Designing an antibody Fv against an ArsR family transcriptional regulator

The target was an ArsR family transcriptional regulator from Pseudomonadota: MQTEPQLQEVLHALANRHRLMIIRWLADPKAHFPIQRDGDLTEDGVCVSFITDKTGLSQPTVTTHMQVLAKAGLVIPTRIKNWVYYRLNDAVAEQFLGELGALLRRS

The starting Fv, numbered sequentially along its heavy (H:) and light (L:) chains, was: VH: QVQLQETGGGLVQPGGSMKISCVTSGFTLSKYWMSWVRQSPGKGLEWVAEIRNKRRKLTTYYAPSVKGRFTVSRDDSQNMVYLQMNNLRAEDTGIYYCAQSSTEIQAMQYWGQGTTVTVSS VL: DIVLTQTPLTLPVSPGQRATISCRASQSLTNEVFNTLNWYQQKPGQPPKLLVHAASKLASGVPARFSGSGSGTDFTLTIHPVEPEDFATYYCQQDLDYPYTFGGGTKLEIK

Here is the predicted structure of the unmutated complex.
Amino acid sequence: MQTEPQLQEVLHALANRHRLMIIRWLADPKAHFPIQRDGDLTEDGVCVSFITDKTGLSQPTVTTHMQVLAKAGLVIPTRIKNWVYYRLNDAVAEQFLGELGALLRRS
Amino acid sequence: QVQLQETGGGLVQPGGSMKISCVTSGFTLSKYWMSWVRQSPGKGLEWVAEIRNKRRKLTTYYAPSVKGRFTVSRDDSQNMVYLQMNNLRAEDTGIYYCAQSSTEIQAMQYWGQGTTVTVSS
Amino acid sequence: DIVLTQTPLTLPVSPGQRATISCRASQSLTNEVFNTLNWYQQKPGQPPKLLVHAASKLASGVPARFSGSGSGTDFTLTIHPVEPEDFATYYCQQDLDYPYTFGGGTKLEIK
Repeated sequence: MQTEPQLQEVLHALANRHRLMIIRWLADPKAHFPIQRDGDLTEDGVCVSFITDKTGLSQPTVTTHMQVLAKAGLVIPTRIKNWVYYRLNDAVAEQFLGELGALLRRS
Repeated sequence: QVQLQETGGGLVQPGGSMKISCVTSGFTLSKYWMSWVRQSPGKGLEWVAEIRNKRRKLTTYYAPSVKGRFTVSRDDSQNMVYLQMNNLRAEDTGIYYCAQSSTEIQAMQYWGQGTTVTVSS
Repeated sequence: DIVLTQTPLTLPVSPGQRATISCRASQSLTNEVFNTLNWYQQKPGQPPKLLVHAASKLASGVPARFSGSGSGTDFTLTIHPVEPEDFATYYCQQDLDYPYTFGGGTKLEIK
């Protein structure tokens, strides 16, 4: 059994419809977001204003969701001065899938 | 070892021009952002200009006090950063440092020893 | 421009004691998860040296007796215990937005 606190933290972070949608978009950012002037959608991630616009929520609400995802390690923030970009953390996503699969597999 | 060394300072009359240089070694200059910061007894530390790397489009930024008069540039193949200073004023007097930063550490991590620019009649 | 106000201007302290230096910003320096406040040390005749970036992250080679903390508009640099080589001037600086700005400095002096 892998570390239960990390698995529980990721499950908590995904237990929200908005955060699930955000993760879906960040898994394939080029399919969901326009080209950014400064940050690269894949290498840097999606700027918080594009995420905010797509959710239709207030920016403080989106910031709270992104903090929950980042605390779980599911997203990686990158700062370029006053702009912040988020991308999916592939390593954590793959580890979570492995741990969840091990937990749910029948013996 | 990261090394930065400024050269080209000296005495210049108001309204004059001067170009100062930063010679770099011990790192791949093309991967980093470079800034000029000046220091004077009356004004303390003042950021002057920044030039980003090629990945960030070589974009330049200037303090309002020098915008339109100063131009920052770089030559990555020669490990050089430059500051062209035109229409110099007495308040431009100070020690000019070049400093290295990056996307990962946007603070000015390494600094040169500085070169003194004196603008006086 | 973002104004940084450091207090105190001069801080007398004896070696072995704790020194606490404050930096207050005219607007929040917190953006998402980032705190965009840096600390530098400067000794006479030398350039500034980075001590802390992102409010709390020690630069490479900086001793553990230095620590930074804070968020929003209020930040502190703490030195404990103060060593003889720590007597210098300390500056805060923000890198949130252009122009970057520095505090006025705090001179740490032997008591």

All structures and changes in binding described here were predicted, not measured.

The first candidate, L:F34Y/L:D95S, was computed to be strongly unfavorable against the starting design. L:F34 had rested on target residues P77, T78, R79 and V84 (target residues carry no prefix), and L:D95 had held R79 through a salt bridge and a backbone hydrogen bond. The variant could not be placed reliably, so either the added hydroxyl or the lost charge may have been responsible.

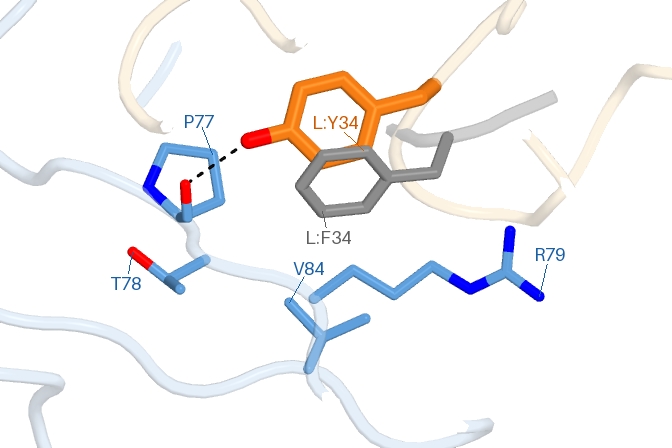
L:F34Y is shown near target P77, T78, R79 and V84, with the old side chain gray, the new one orange and target residues blue. The close-ups each come from a single predicted structure, whose polar contacts are dashed; a bond that most other predictions lack is treated as absent in the text.

L:D95Y/L:Y100E was also computed to be very unfavorable. It removed the acid paired with R79 and the tyrosine that lay against K81 and hydrogen-bonded to it. Glutamate might in principle suit a lysine, but no dependable complex emerged to show such a pairing.

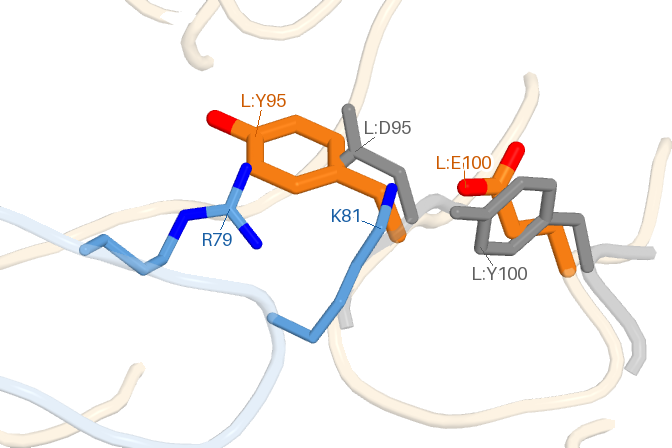
L:D95Y/L:Y100E is overlaid on the earlier design's pose beside target R79 and K81.

For L:E32Q/L:F34W, the computed effect was heavily unfavorable. L:E32 had touched V48 and V84 and hydrogen-bonded to T63 and Y86. Glutamine kept its shape without its charge, while tryptophan enlarged the ring at L:34 and may have crowded the target strand, though the binding mode was too uncertain to tell.

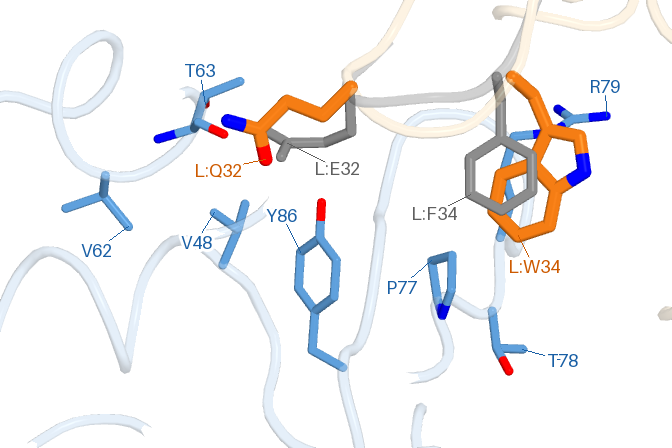
L:E32Q/L:F34W is overlaid on the earlier pose near target V48, T63, P77, R79 and Y86.

L:E32Y/L:F34S was computed to be unfavorable by a wide margin, again without a trustworthy structure. Serine gave up the broad nonpolar face of L:F34, and tyrosine put a bulky ring where the glutamate had reached T63 and Y86. The starting design remained the running best.

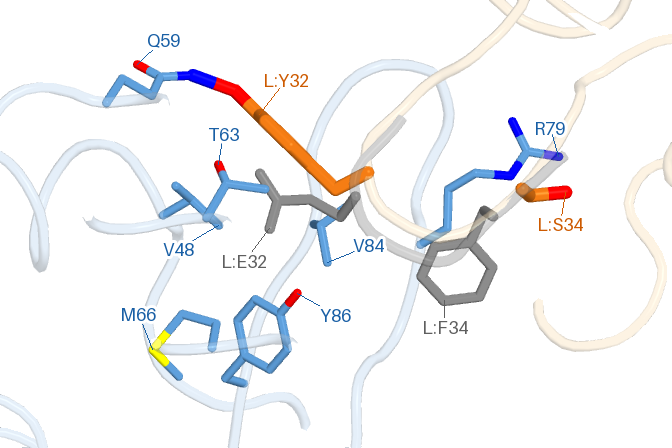
L:E32Y/L:F34S is shown with target V48, T63, R79, V84 and Y86.

L:N31L/L:Y98D was computed to be favorable and became the running best. L:N31 had hydrogen-bonded to the backbone of N82, whereas leucine nestled against both N82 and V84. The aspartate at L:98 made no lasting contact where tyrosine had touched K81, and L:Y100 lost its hydrogen bond to that lysine. Nonpolar cover for V84 plausibly outweighed these losses, although extra negative charge near a basic stretch of the target may also have helped.

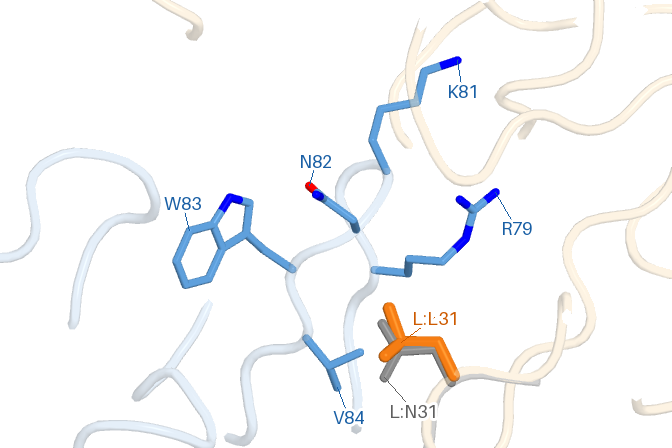
L:N31L is shown beside target N82, W83 and V84.

H:R56K/L:E32I was computed to be roughly neutral and was not kept. Lysine preserved the salt bridge to D44 but lost the arginine's contacts with D38 and I80, and neighboring H:R55 lost its own bridge to D44. Isoleucine traded the hydrogen bonds to T63 and Y86 for close contact with T63, Q67 and V84. Those hydrogen bonds thus appeared dispensable, at least in this pairing.

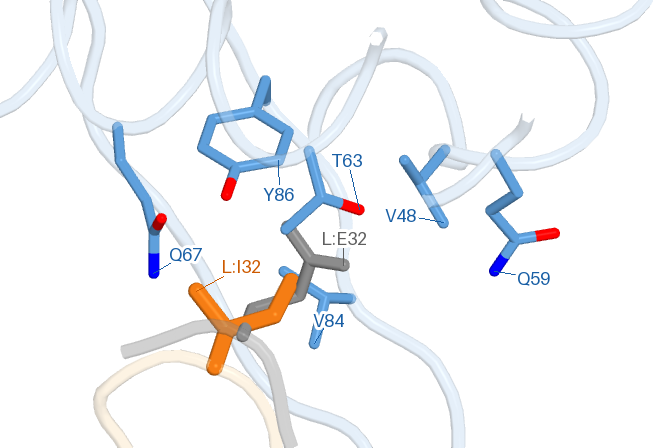
L:E32I is shown among target T63, Q67, V84 and Y86.

With H:R52L/L:L96Y, computed binding was about unchanged, and the running best stood. H:R52 had only grazed the target, while the leucine settled against K81, as did H:Y61. The tyrosine at L:96 lost the leucine's snug fit and backbone hydrogen bond with N82, and H:Q106 lost a hydrogen bond to R79. Gains around K81 may have offset these losses.

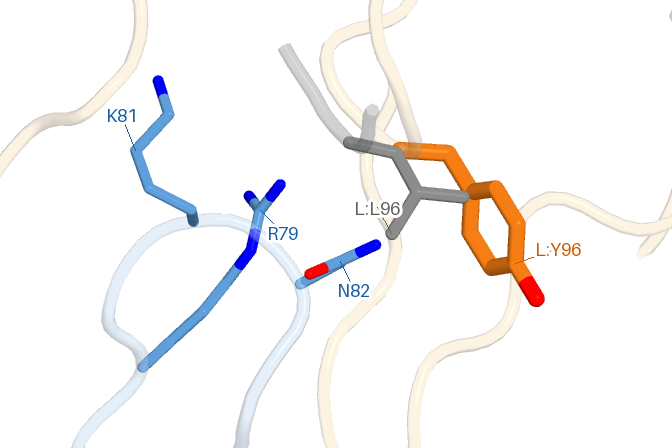
L:L96Y is shown near target R79, K81 and N82.

L:E32D/L:D95E was computed to be unfavorable, although both charges were conserved. The shorter acid at L:32 still bonded to Y86 but exchanged T63 for Q67. The longer acid at L:95 kept the backbone hydrogen bond to R79 but moved its salt bridge to K81. Side-chain reach seemed to matter as well as charge, perhaps because K81 already had an acidic partner in H:E50.

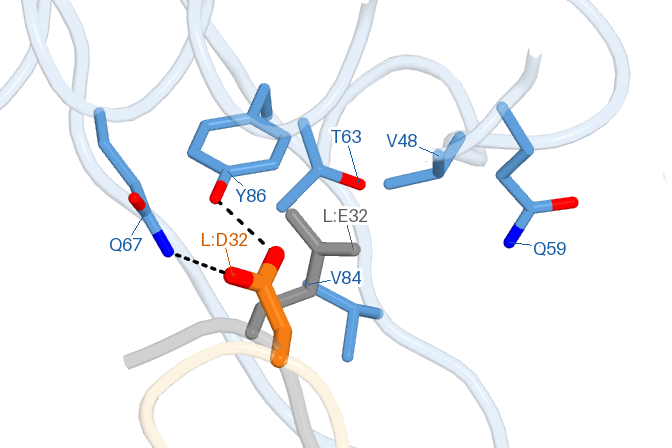
L:E32D is shown with target T63, Q67, V84 and Y86.

The computed result for H:R52G/L:D95E was strongly unfavorable, with no well-defined complex. The longer acid again replaced the aspartate that had paired with R79. H:R52 had made little contact, but glycine could have loosened its loop or left a gap beside I80 and K81.

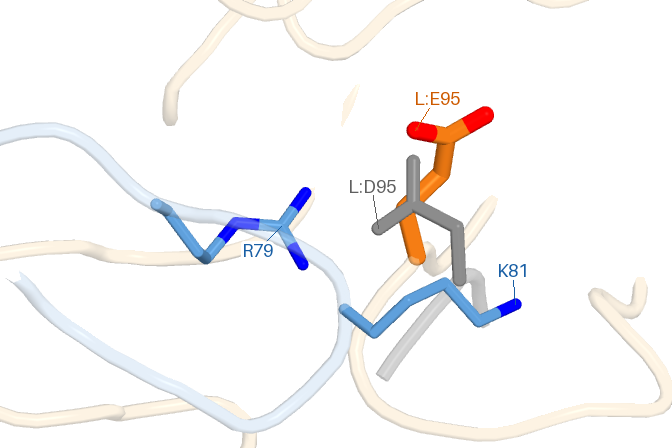
L:D95E is shown beside target R79 and K81.

H:Q106D/L:F34S was likewise computed to be very unfavorable. H:Q106 had lain along R79 and hydrogen-bonded to it and to the backbone at R79 and K81. Aspartate is shorter and lacks the amide's hydrogen-bond donor, and serine stripped away the ring on R79. The prediction settled on no clear arrangement, so the two losses could not be separated.

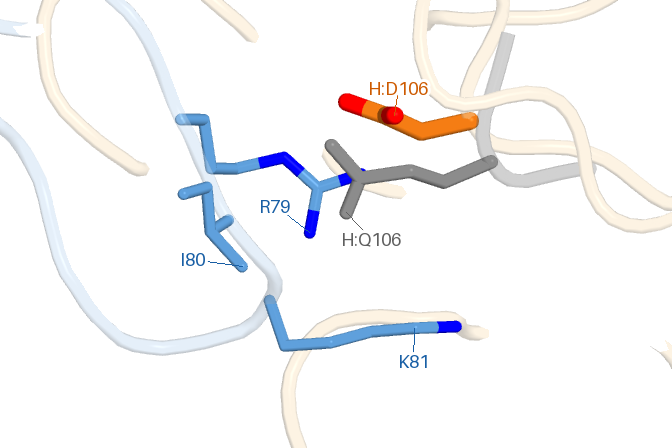
H:Q106D is overlaid on the earlier pose next to target R79, I80 and K81.

H:E50N/H:R55H was computed to be sharply unfavorable, and its position on the target was uncertain. H:E50 had formed a salt bridge with K81, and H:R55 with D44. Neutral asparagine and a shorter, mostly uncharged histidine would be poor substitutes in these ion pairs.

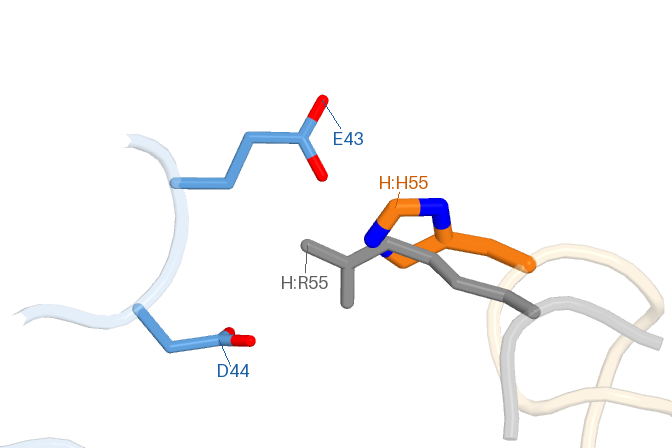
H:R55H is shown near target E43 and D44.

H:R56N/H:T103Q was computed to be favorable and was carried forward as the running best. Asparagine gave up the arginine's salt bridges to D38 and D44 and only brushed D38 and I80. Meanwhile, where threonine had scarcely reached the target, glutamine hydrogen-bonded to D44 and leaned on I80. The longer side chain in CDR-H3 apparently took over part of the arginine's role, though neither change was tried alone.

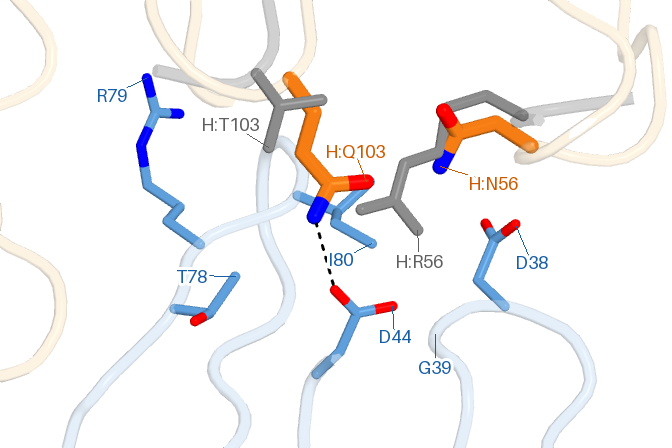
H:R56N/H:T103Q is shown with target D38, D44, T78, R79 and I80.

Against this new running best, H:Q106A/L:L31F was computed to be heavily unfavorable. Alanine removed the amide that had engaged the R79 to K81 stretch, and phenylalanine put a large ring where leucine had fitted against N82 and V84. No credible model of the complex resulted.

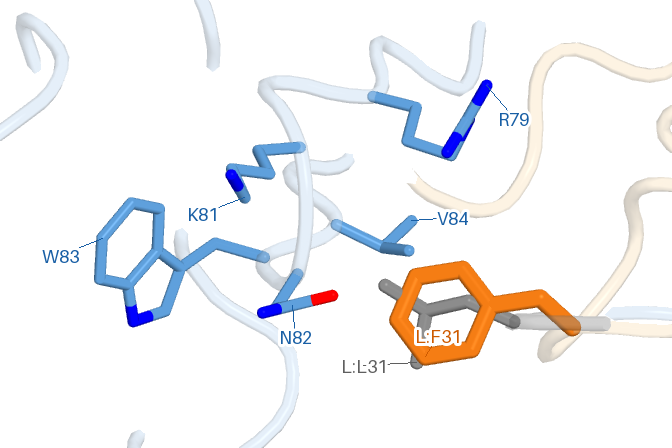
L:L31F is shown beside target R79, N82, W83 and V84.

L:L31F/L:L96N was also computed to be very unfavorable. Here the ring could be seen touching R79 and W83 as well as N82 and V84, but the asparagine lost the hold that L:L96 had on N82. In addition, H:W33 came away from I80 and K81, and H:E50 lost its salt bridge to K81. The wider local contact seemingly came at the expense of the heavy chain's grip.

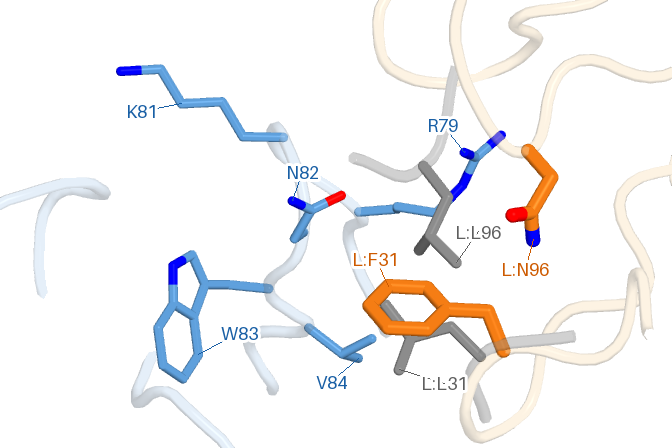
L:L31F/L:L96N is shown around target R79, K81, N82, W83 and V84.

For L:L31F/L:T36D, the computed effect was strongly unfavorable and the pose unresolved. L:T36 had sat against R79, and an aspartate there might have been expected to suit the arginine, but the pair showed no such benefit. Phenylalanine at L:31 had now fared badly with three different partners, suggesting that it was too bulky for the spot beside N82 and V84.

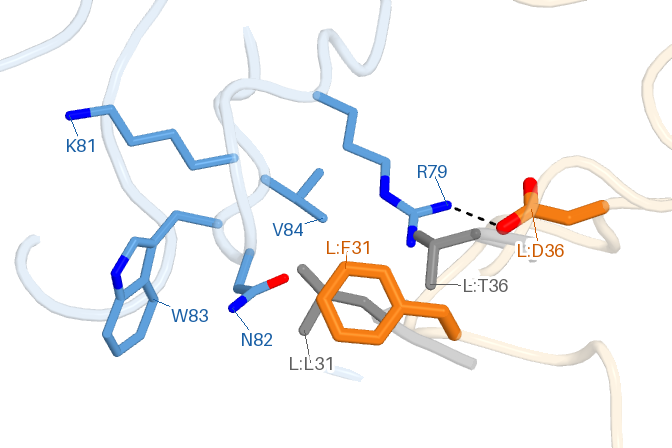
L:L31F/L:T36D is shown with target R79, K81, N82 and V84.

L:L31I/L:D97N was computed to be favorable and became the running best. Isoleucine kept the leucine's contacts with N82 and V84, and the asparagine formed a hydrogen bond to N82, which the aspartate had hardly touched. L:E32 also drew close against Y86. The new hydrogen bond was a plausible source of the gain, but the branched isoleucine may have contributed too.

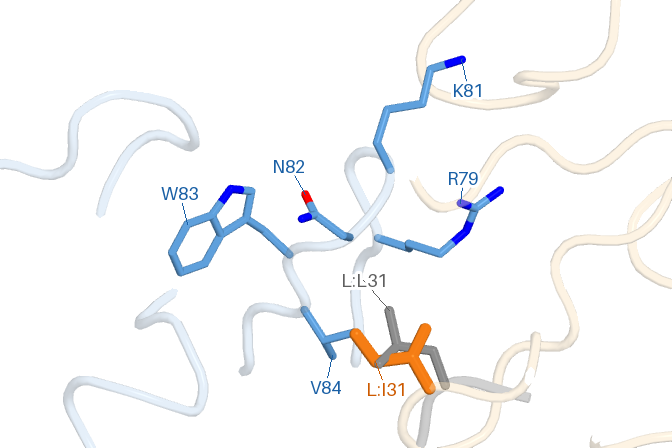
L:L31I is shown next to target N82, W83 and V84.

H:Y32L/L:T36D was computed to be unfavorable by a large margin and gave no reliable complex. H:Y32 had no persistent contact with the target, so contacts could not explain any cost there. Aspartate again replaced the threonine against R79, where it may have sat too close to the acidic L:D95.

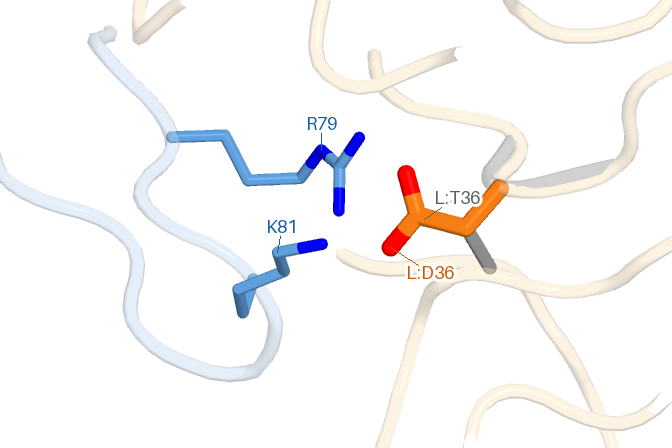
L:T36D is overlaid on the earlier pose beside target R79 and K81.

The best design overall carried H:R56N/H:T103Q/L:N31I/L:D97N/L:Y98D. It was computed to be much more favorable than the start, with a confidently predicted interface.

Its sequence was: VH: QVQLQETGGGLVQPGGSMKISCVTSGFTLSKYWMSWVRQSPGKGLEWVAEIRNKRNKLTTYYAPSVKGRFTVSRDDSQNMVYLQMNNLRAEDTGIYYCAQSSQEIQAMQYWGQGTTVTVSS VL: DIVLTQTPLTLPVSPGQRATISCRASQSLTIEVFNTLNWYQQKPGQPPKLLVHAASKLASGVPARFSGSGSGTDFTLTIHPVEPEDFATYYCQQDLNDPYTFGGGTKLEIK

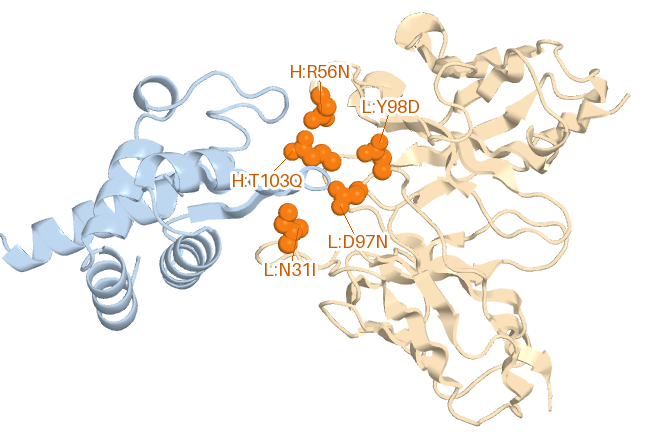
The whole final complex is shown with the target pale blue, the binder pale orange and side chains that differ from the start as orange spheres.

The predictions favored a binder built around the target's strands and turn from P77 to Y86. R79 was best served by aspartate at L:95, glutamine at H:106, phenylalanine at L:34 and threonine at L:36. K81 took an acid at H:50, with H:W33 and L:Y100 alongside. N82 and V84 suited an aliphatic leucine or isoleucine at L:31, with L:L96 and the amide of L:N97 also engaging N82. On the acidic loop, H:R55 paired with E43 and D44, while H:Q103 linked D44 to I80. L:E32 reached T63 and Y86, although isoleucine was tolerated there in one pairing.

The predictions argued against phenylalanine at L:31, aspartate at L:36, replacing L:F34, L:D95 or H:Q106, and removing the H:E50 and H:R55 charges together. Since every change came with a partner, these preferences remained inferences. Overall, they favored preserving the partners of R79 and the salt bridge to K81 while adding modest aliphatic and amide contacts around them.